# Designing a minibinder for a Spongiibacter DUF4440 protein

The target is a DUF4440 domain-containing protein from Spongiibacter.

Target sequence: METLLAERDIQQQLIRFARAMDARDWAAMAAILSDDAVADFGLGPVVGRDEVVASIRPYLEACGPSQHLLGNFLIEVRGDSAYSETYVADLHLSKDPASELSFRTLGNYSDRWVRRDGVWLLCSRHKDNRATVGSMDVFSR

Starting binder sequence: SDDDEIEAALRVALKEMIKERYQKYAEHLGRENGQPDNTFDVDVELTKTDDGKLLDVDVIVVDTTTGDIYVYAFQVMVQQLPYAVWVWRENQ

Co-folded model of the target and the binder:
Amino acid sequence: METLLAERDIQQQLIRFARAMDARDWAAMAAILSDDAVADFGLGPVVGRDEVVASIRPYLEACGPSQHLLGNFLIEVRGDSAYSETYVADLHLSKDPASELSFRTLGNYSDRWVRRDGVWLLCSRHKDNRATVGSMDVFSR
Amino acid sequence: SDDDEIEAALRVALKEMIKERYQKYAEHLGRENGQPDNTFDVDVELTKTDDGKLLDVDVIVVDTTTGDIYVYAFQVMVQQLPYAVWVWRENQ
């Protein structure tokens, strides 16, 4: 079924984006975004593929290991457009391996997708930071 | 106090960053649609929790052209305020 394949492909793109963040693979991240993508991570909208990557990159390059675990996917496909809701549990550790500092969120991604040339691209992301725990000092070192 | 100065700096940093992001977003939409750029008013309210360990941050954005309202709500640990201000300033 075309819709089931689209849902699977969108879920794979969600996973690839989370893994790109954790791997610091900015090219892989950019490849998932549409060129006019808009993202709001809780501090207002950022417009443009490169601008979205630039809004994420400094935080993840400043901290040590991170892991963005996804779950509770809801995906609705309507032709070449789609909408998804995804829980994210992200964890960030300090670059200093002796540090016990961590920072994590219990978040939700509200995402819009478009299919272009057979590929589902993320064109809009709104992150709801439902709860945060820990220390932002992980992003300082 | 030092906490009052840091909270004032946080309020300014959030208002400026969020207003600029919405202005750029409106310019993007205006360029695509040929419409005049929208204007925005940003208010930030900070409220310490009763135990003093967390700061509730409430941001209200009003599109003064359309009347649309956007709300952001989150918490910051009070002991992390200086780093939070630094991180947000450095990511402008």

Nothing here is measured: every structure and every effect is a computed prediction.

## The helices and strand around target L43 and Y59

The binder mutation V87A, in helix 2, is predicted to be harmless. Valine rests against target Y59, while the shorter alanine finds no lasting partner, so this hydrophobic contact seems dispensable. The starting binder remains the best design so far.

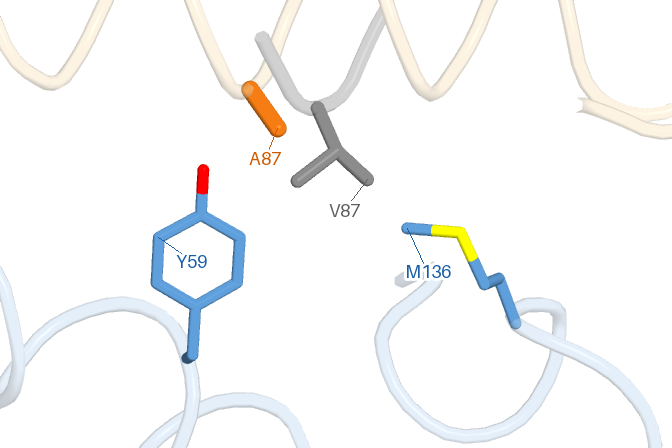
V87A beside target Y59 and M136, with the old side chain in gray, the new one in orange and target residues in blue. The close-ups each come from a single predicted structure, whose polar contacts are dashed; the text follows the consensus of the predictions, so the two can differ.

Combining I18V and Y25I in helix 1 gives a far poorer predicted binder. Originally, I18 touches target L43 and the Y25 ring lies against target V38, P45 and V47; the mutant cannot be placed reliably on the target. The smaller side chains may fail to cover this nonpolar surface, though their effects cannot be separated. Neither is kept.

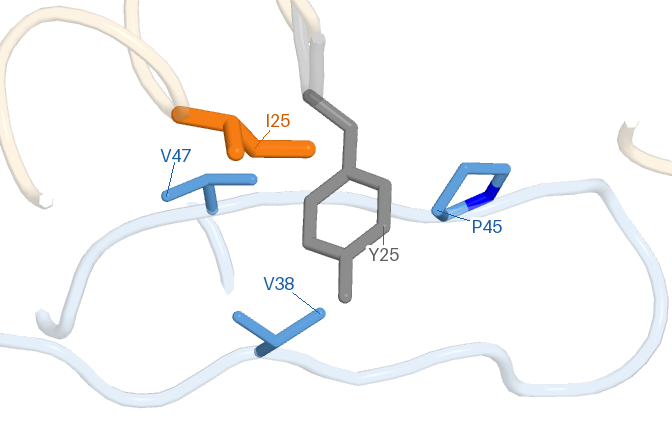
Y25I with target V38, P45 and V47.

A73N, in strand 3, leaves expected affinity about the same and is not adopted. Neither alanine nor asparagine steadily engages the target. Elsewhere, binder H28 reaches target V38 and binder W88 hydrogen-bonds to target Y59, while binder I18 leaves target L43.

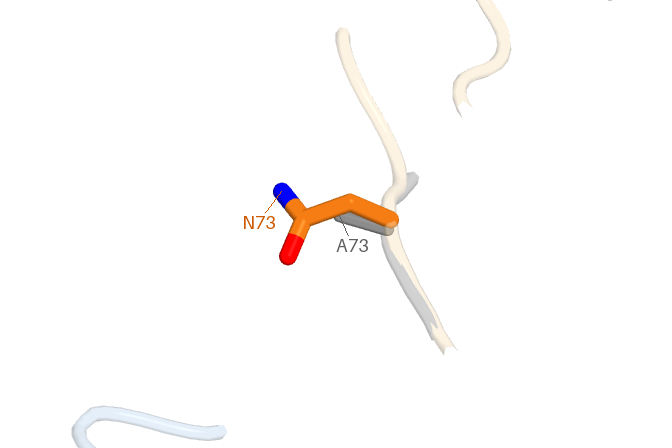
A73N, with the old binder laid onto the new pose and no target residue close enough to draw.

Next door, Y72F is expected to reduce affinity. The tyrosine lies against target D40, G42 and G44 and hydrogen-bonds to D40. Phenylalanine lacks only the hydroxyl, yet the binder's placement becomes uncertain, which suggests that this polar group helps hold the present arrangement. Y72 stays.

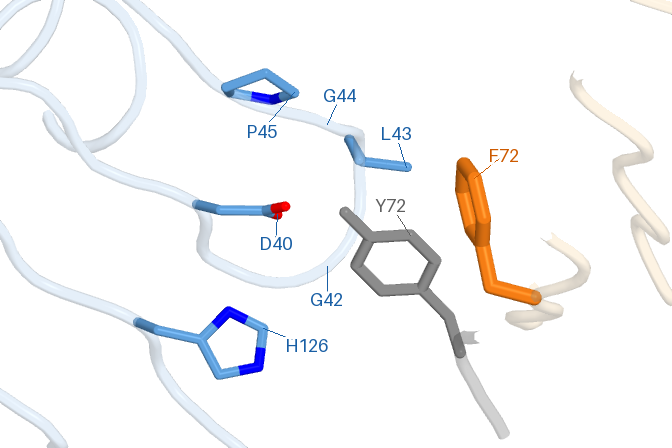
Y72F with target D40, G42, L43, G44, P45 and H126.

Together, R21I and H28V in helix 1 are predicted to be very harmful. R21 runs along target L43, G44, P45 and V46 and hydrogen-bonds to the L43 backbone, while H28 touches target V47. The mutant has no dependable binding position and is discarded. Both replacements are shorter, lack hydrogen-bonding side chains and branch close to the backbone, which suits helices less well; either could be responsible.

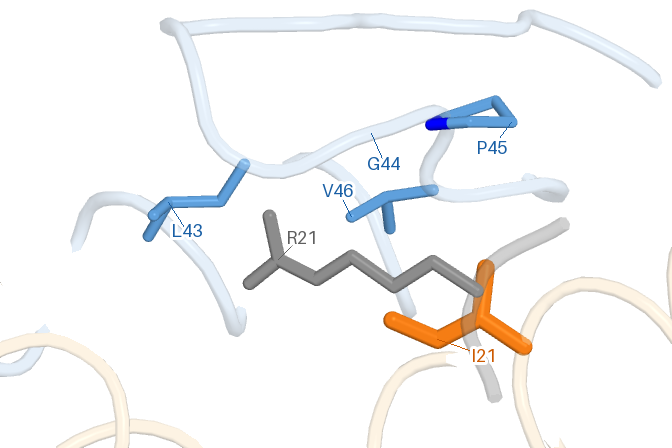
R21I with target L43, G44, P45 and V46.

The helix 2 mutant carrying W86R and W88Y is a better predicted binder. Position 86 has no steady target contact before or after, and tyrosine at 88 leans on target L43 as tryptophan does. The contacts therefore do not explain the gain, and neither mutation can take the credit alone. Both carry forward into the new best design so far.

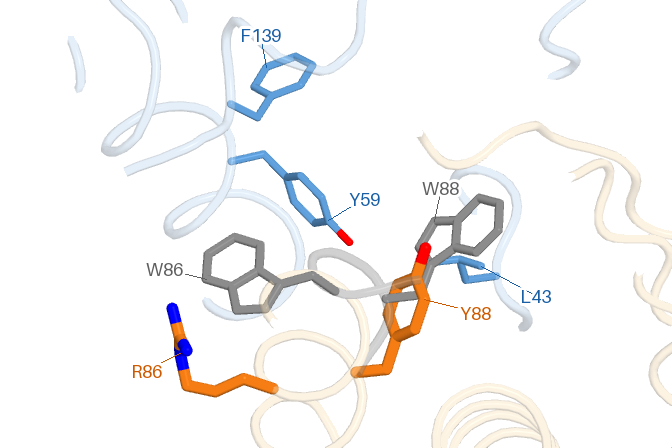
W88Y and W86R with target L43, Y59 and F139.

Pairing Y72L in strand 3 with Q80L in helix 2 is predicted to be harmful. Position 72 gives up target G42, G44 and the hydrogen bond to D40, and meets L43 instead. Position 80 trades a hydrogen bond to target D137 for nonpolar contact with M136. Binder I18 and Y88 also lose target L43, although binder Y22 gains target G44. The lost hydrogen bonds are a plausible cause, consistent with Y72F, but neither is isolated here. The pair is dropped.

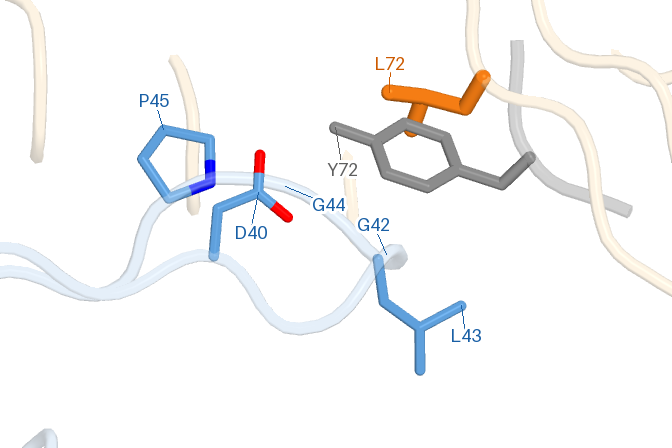
Y72L with target D40, G42, L43, G44 and P45.

Q79E, in helix 2, makes little difference to predicted affinity and is set aside. Neither glutamine nor glutamate holds a target contact in this pose, so the added negative charge probably has little to act on.

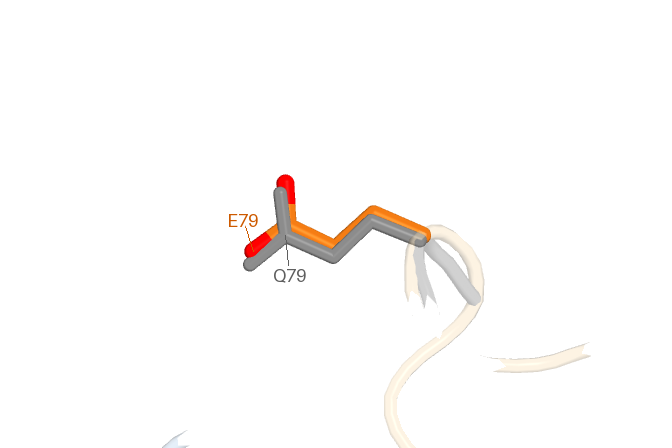
Q79E, with the old binder superimposed on the new pose and no target residue within drawing range.

R21V, in helix 1, is expected to reduce affinity sharply. Arginine supplies a hydrogen bond to the target L43 backbone and contact along the loop through V46; with valine, no trustworthy complex emerges. This single mutation isolates position 21 and agrees with the mutant containing R21I. The site appears to need a long side chain with a hydrogen-bond donor at its tip, and R21 is retained.

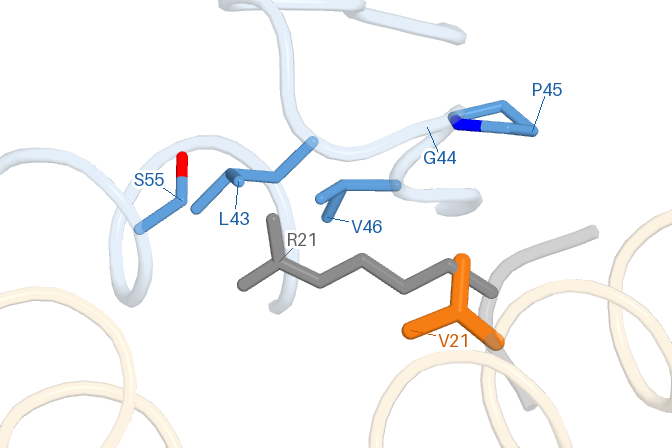
R21V with target L43, G44, P45, V46 and S55.

## The end of helix 1 and the target's C-terminal segment

With G30A in helix 1, the design becomes a far better predicted binder. Neither residue makes a steady target contact, but the pose shifts. Binder Y22 gains target G44, binder V76 meets target L43, and binder M77 reaches target F103. Meanwhile, binder I18 leaves target L43, and binder Y72 loses target D40, hydrogen bond included, so that bond is not needed in every pose. Alanine favors a helix more than flexible glycine does, and a steadier helix may explain this indirect effect. G30A joins the best design so far.

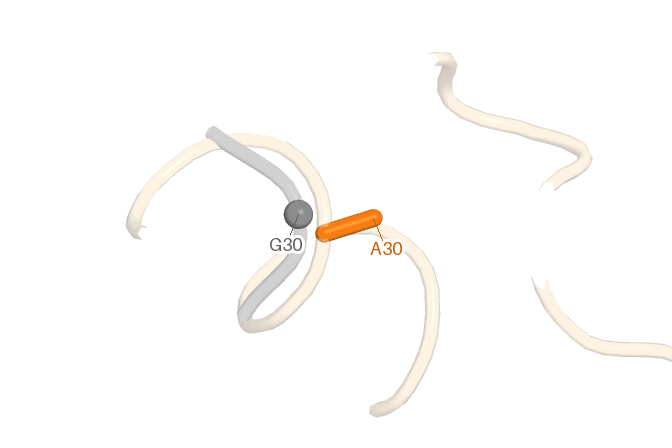
G30A, with no target residue near enough to show.

E32K in helix 1, together with Q79E in helix 2, is predicted to be neutral. E32 sits near the similarly charged target D36, and lysine removes that pairing without finding a steady partner. In the shifted pose, Q79 touches target M136 and hydrogen-bonds to its backbone, whereas glutamate only grazes S135 and M136. Binder Y83 also loses its packing against target D137. The mutations might cancel or might each matter little, and neither is kept.

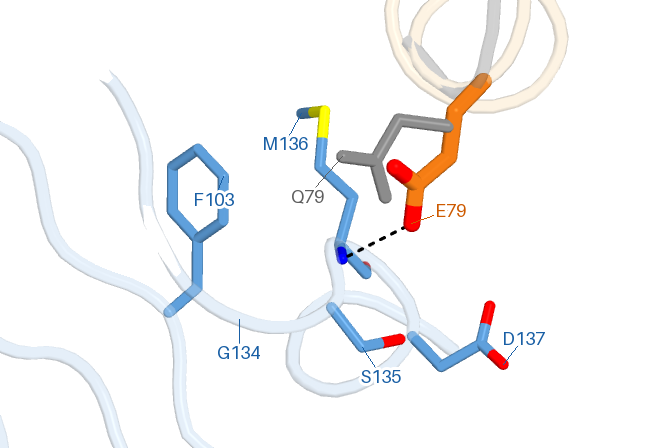
Q79E with target F103, G134, S135, M136 and D137.

## The target's L43 loop and the edges of the interface

L14A in helix 1 plus F74Y in strand 3 yields a poorer predicted binder. Alanine loses leucine's faint contact with target L43, while either ring at 74 just brushes target G42, L43 and G44. Binder I18 regains target L43, binder Y83 hydrogen-bonds to the target M136 backbone, and the backbone of binder A84 bonds to target Y59. Against this, packing is lost between binder M77 and target F103, and between binder Y83 and target D137. These mixed changes give no clear cause, and the best design so far stands.

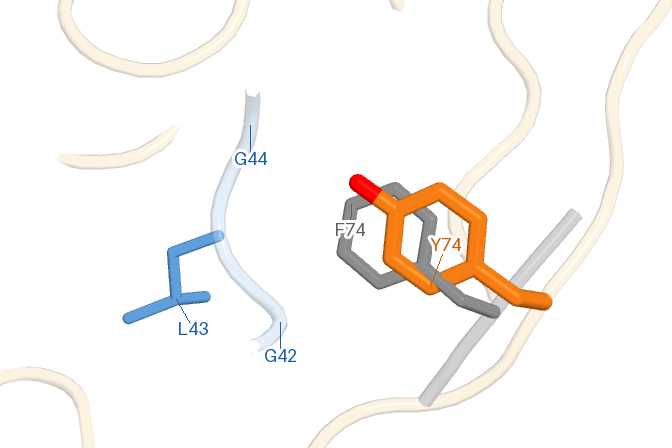
F74Y with target G42, L43 and G44.

Expected affinity holds steady with N91Q in helix 2. The longer amide preserves the hydrogen bond to the target A54 backbone, which may be why it is tolerated. Its packing against A54 disappears, as does that of binder R21 against target P45. N91 stays.

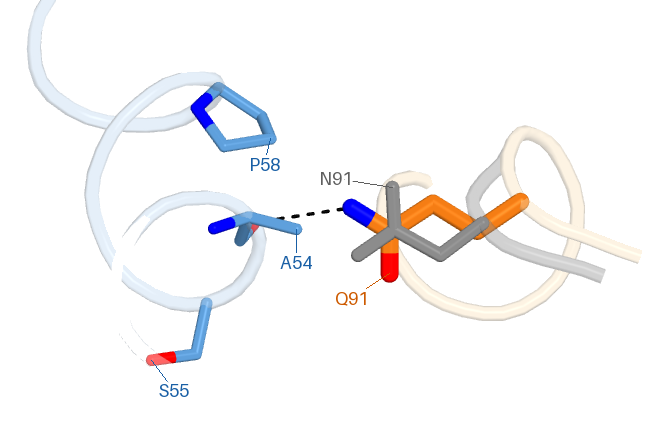
N91Q with target A54, S55 and P58.

Q79E alone, now in the design containing A30, is again predicted to be harmless. Glutamate loses glutamine's hydrogen bond to the target M136 backbone and only skims that residue. Binder M77 and Y83 also stop packing against target F103 and D137, respectively. These contacts appear dispensable here, but the mutation brings no gain and is not adopted.

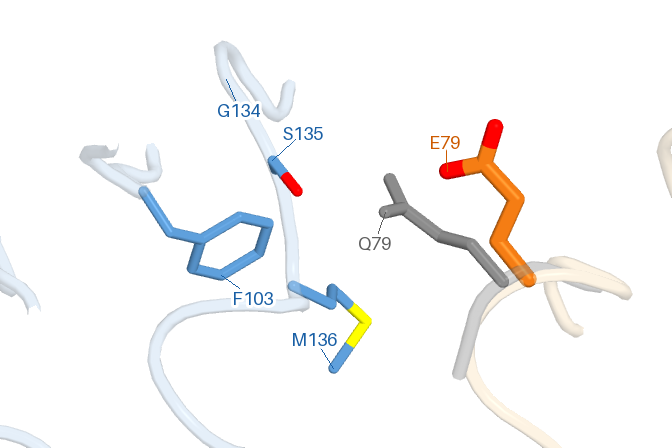
Q79E with target F103, G134, S135 and M136.

The helix 1 pair L14K and Y22T is expected to reduce affinity greatly. Beforehand, L14 lightly touches target L43 and the Y22 ring covers target G44 and P45; afterward, the binder's position is unresolved. A charge at a nonpolar site, the loss of the ring, or both could be responsible. Both mutations are discarded.

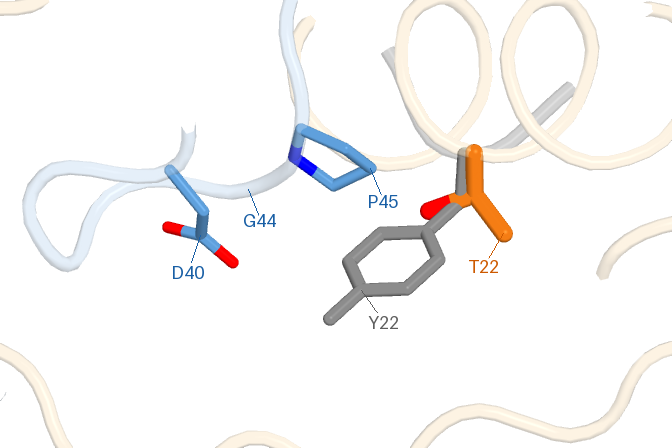
Y22T with target D40, G44 and P45.

On its own, E32K gives an equally good predicted binder and is not carried forward. It removes the negative charge near target D36, but lysine forms no lasting contact in return. Any repulsion there seems to cost little.

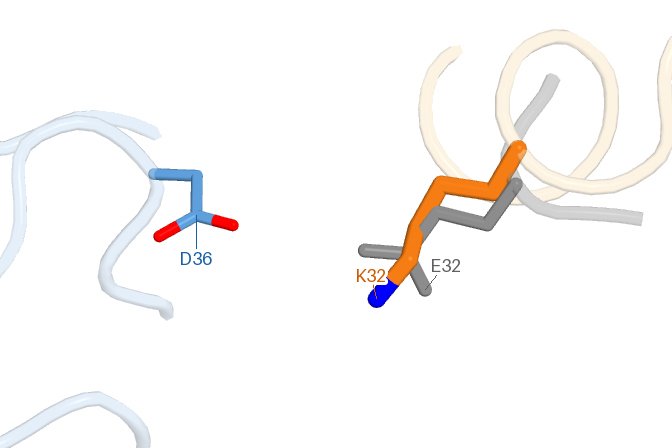
E32K with target D36.

## The whole interface

The best design overall carries G30A, W86R and W88Y. It is a far better predicted binder than the start, with a confidently modelled interface.

Final binder sequence: SDDDEIEAALRVALKEMIKERYQKYAEHLARENGQPDNTFDVDVELTKTDDGKLLDVDVIVVDTTTGDIYVYAFQVMVQQLPYAVRVYRENQ

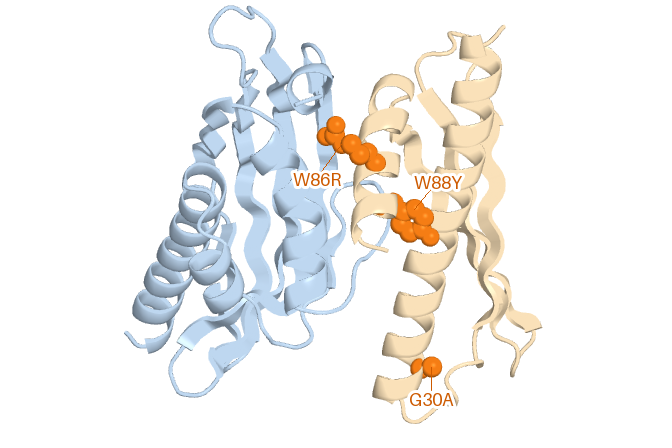
The final complex, with the target in pale blue, the binder in pale orange and side chains that differ from the start as orange spheres.

The predictions favor a binder that covers the target loop from L43 to V47. The clearest requirement is a long hydrogen-bond donor at binder position 21, as arginine provides. Around it, binder M17 and V76 offer hydrophobic side chains to target L43, and binder Y22 and Y25 set aromatic rings against target P45, although both rings are tested only in double mutants.

Helix 2 supplies another contact surface. Binder Y83 lies along target M136, D137, F139 and S140 and hydrogen-bonds to D137. Binder R86 bonds to the target F139 backbone despite the nearby positive charge of target R141, which forms a salt bridge with binder E90. Binder positions 79, 87 and 91 tolerate the substitutions tried.

The predictions also favor helix-forming alanine at binder position 30, and R86 paired with Y88. They disfavor short, branched residues at 21, replacing Y72 with a purely nonpolar residue in the earlier pose, and the double mutants that alter L14 or remove the ring of Y22 or Y25.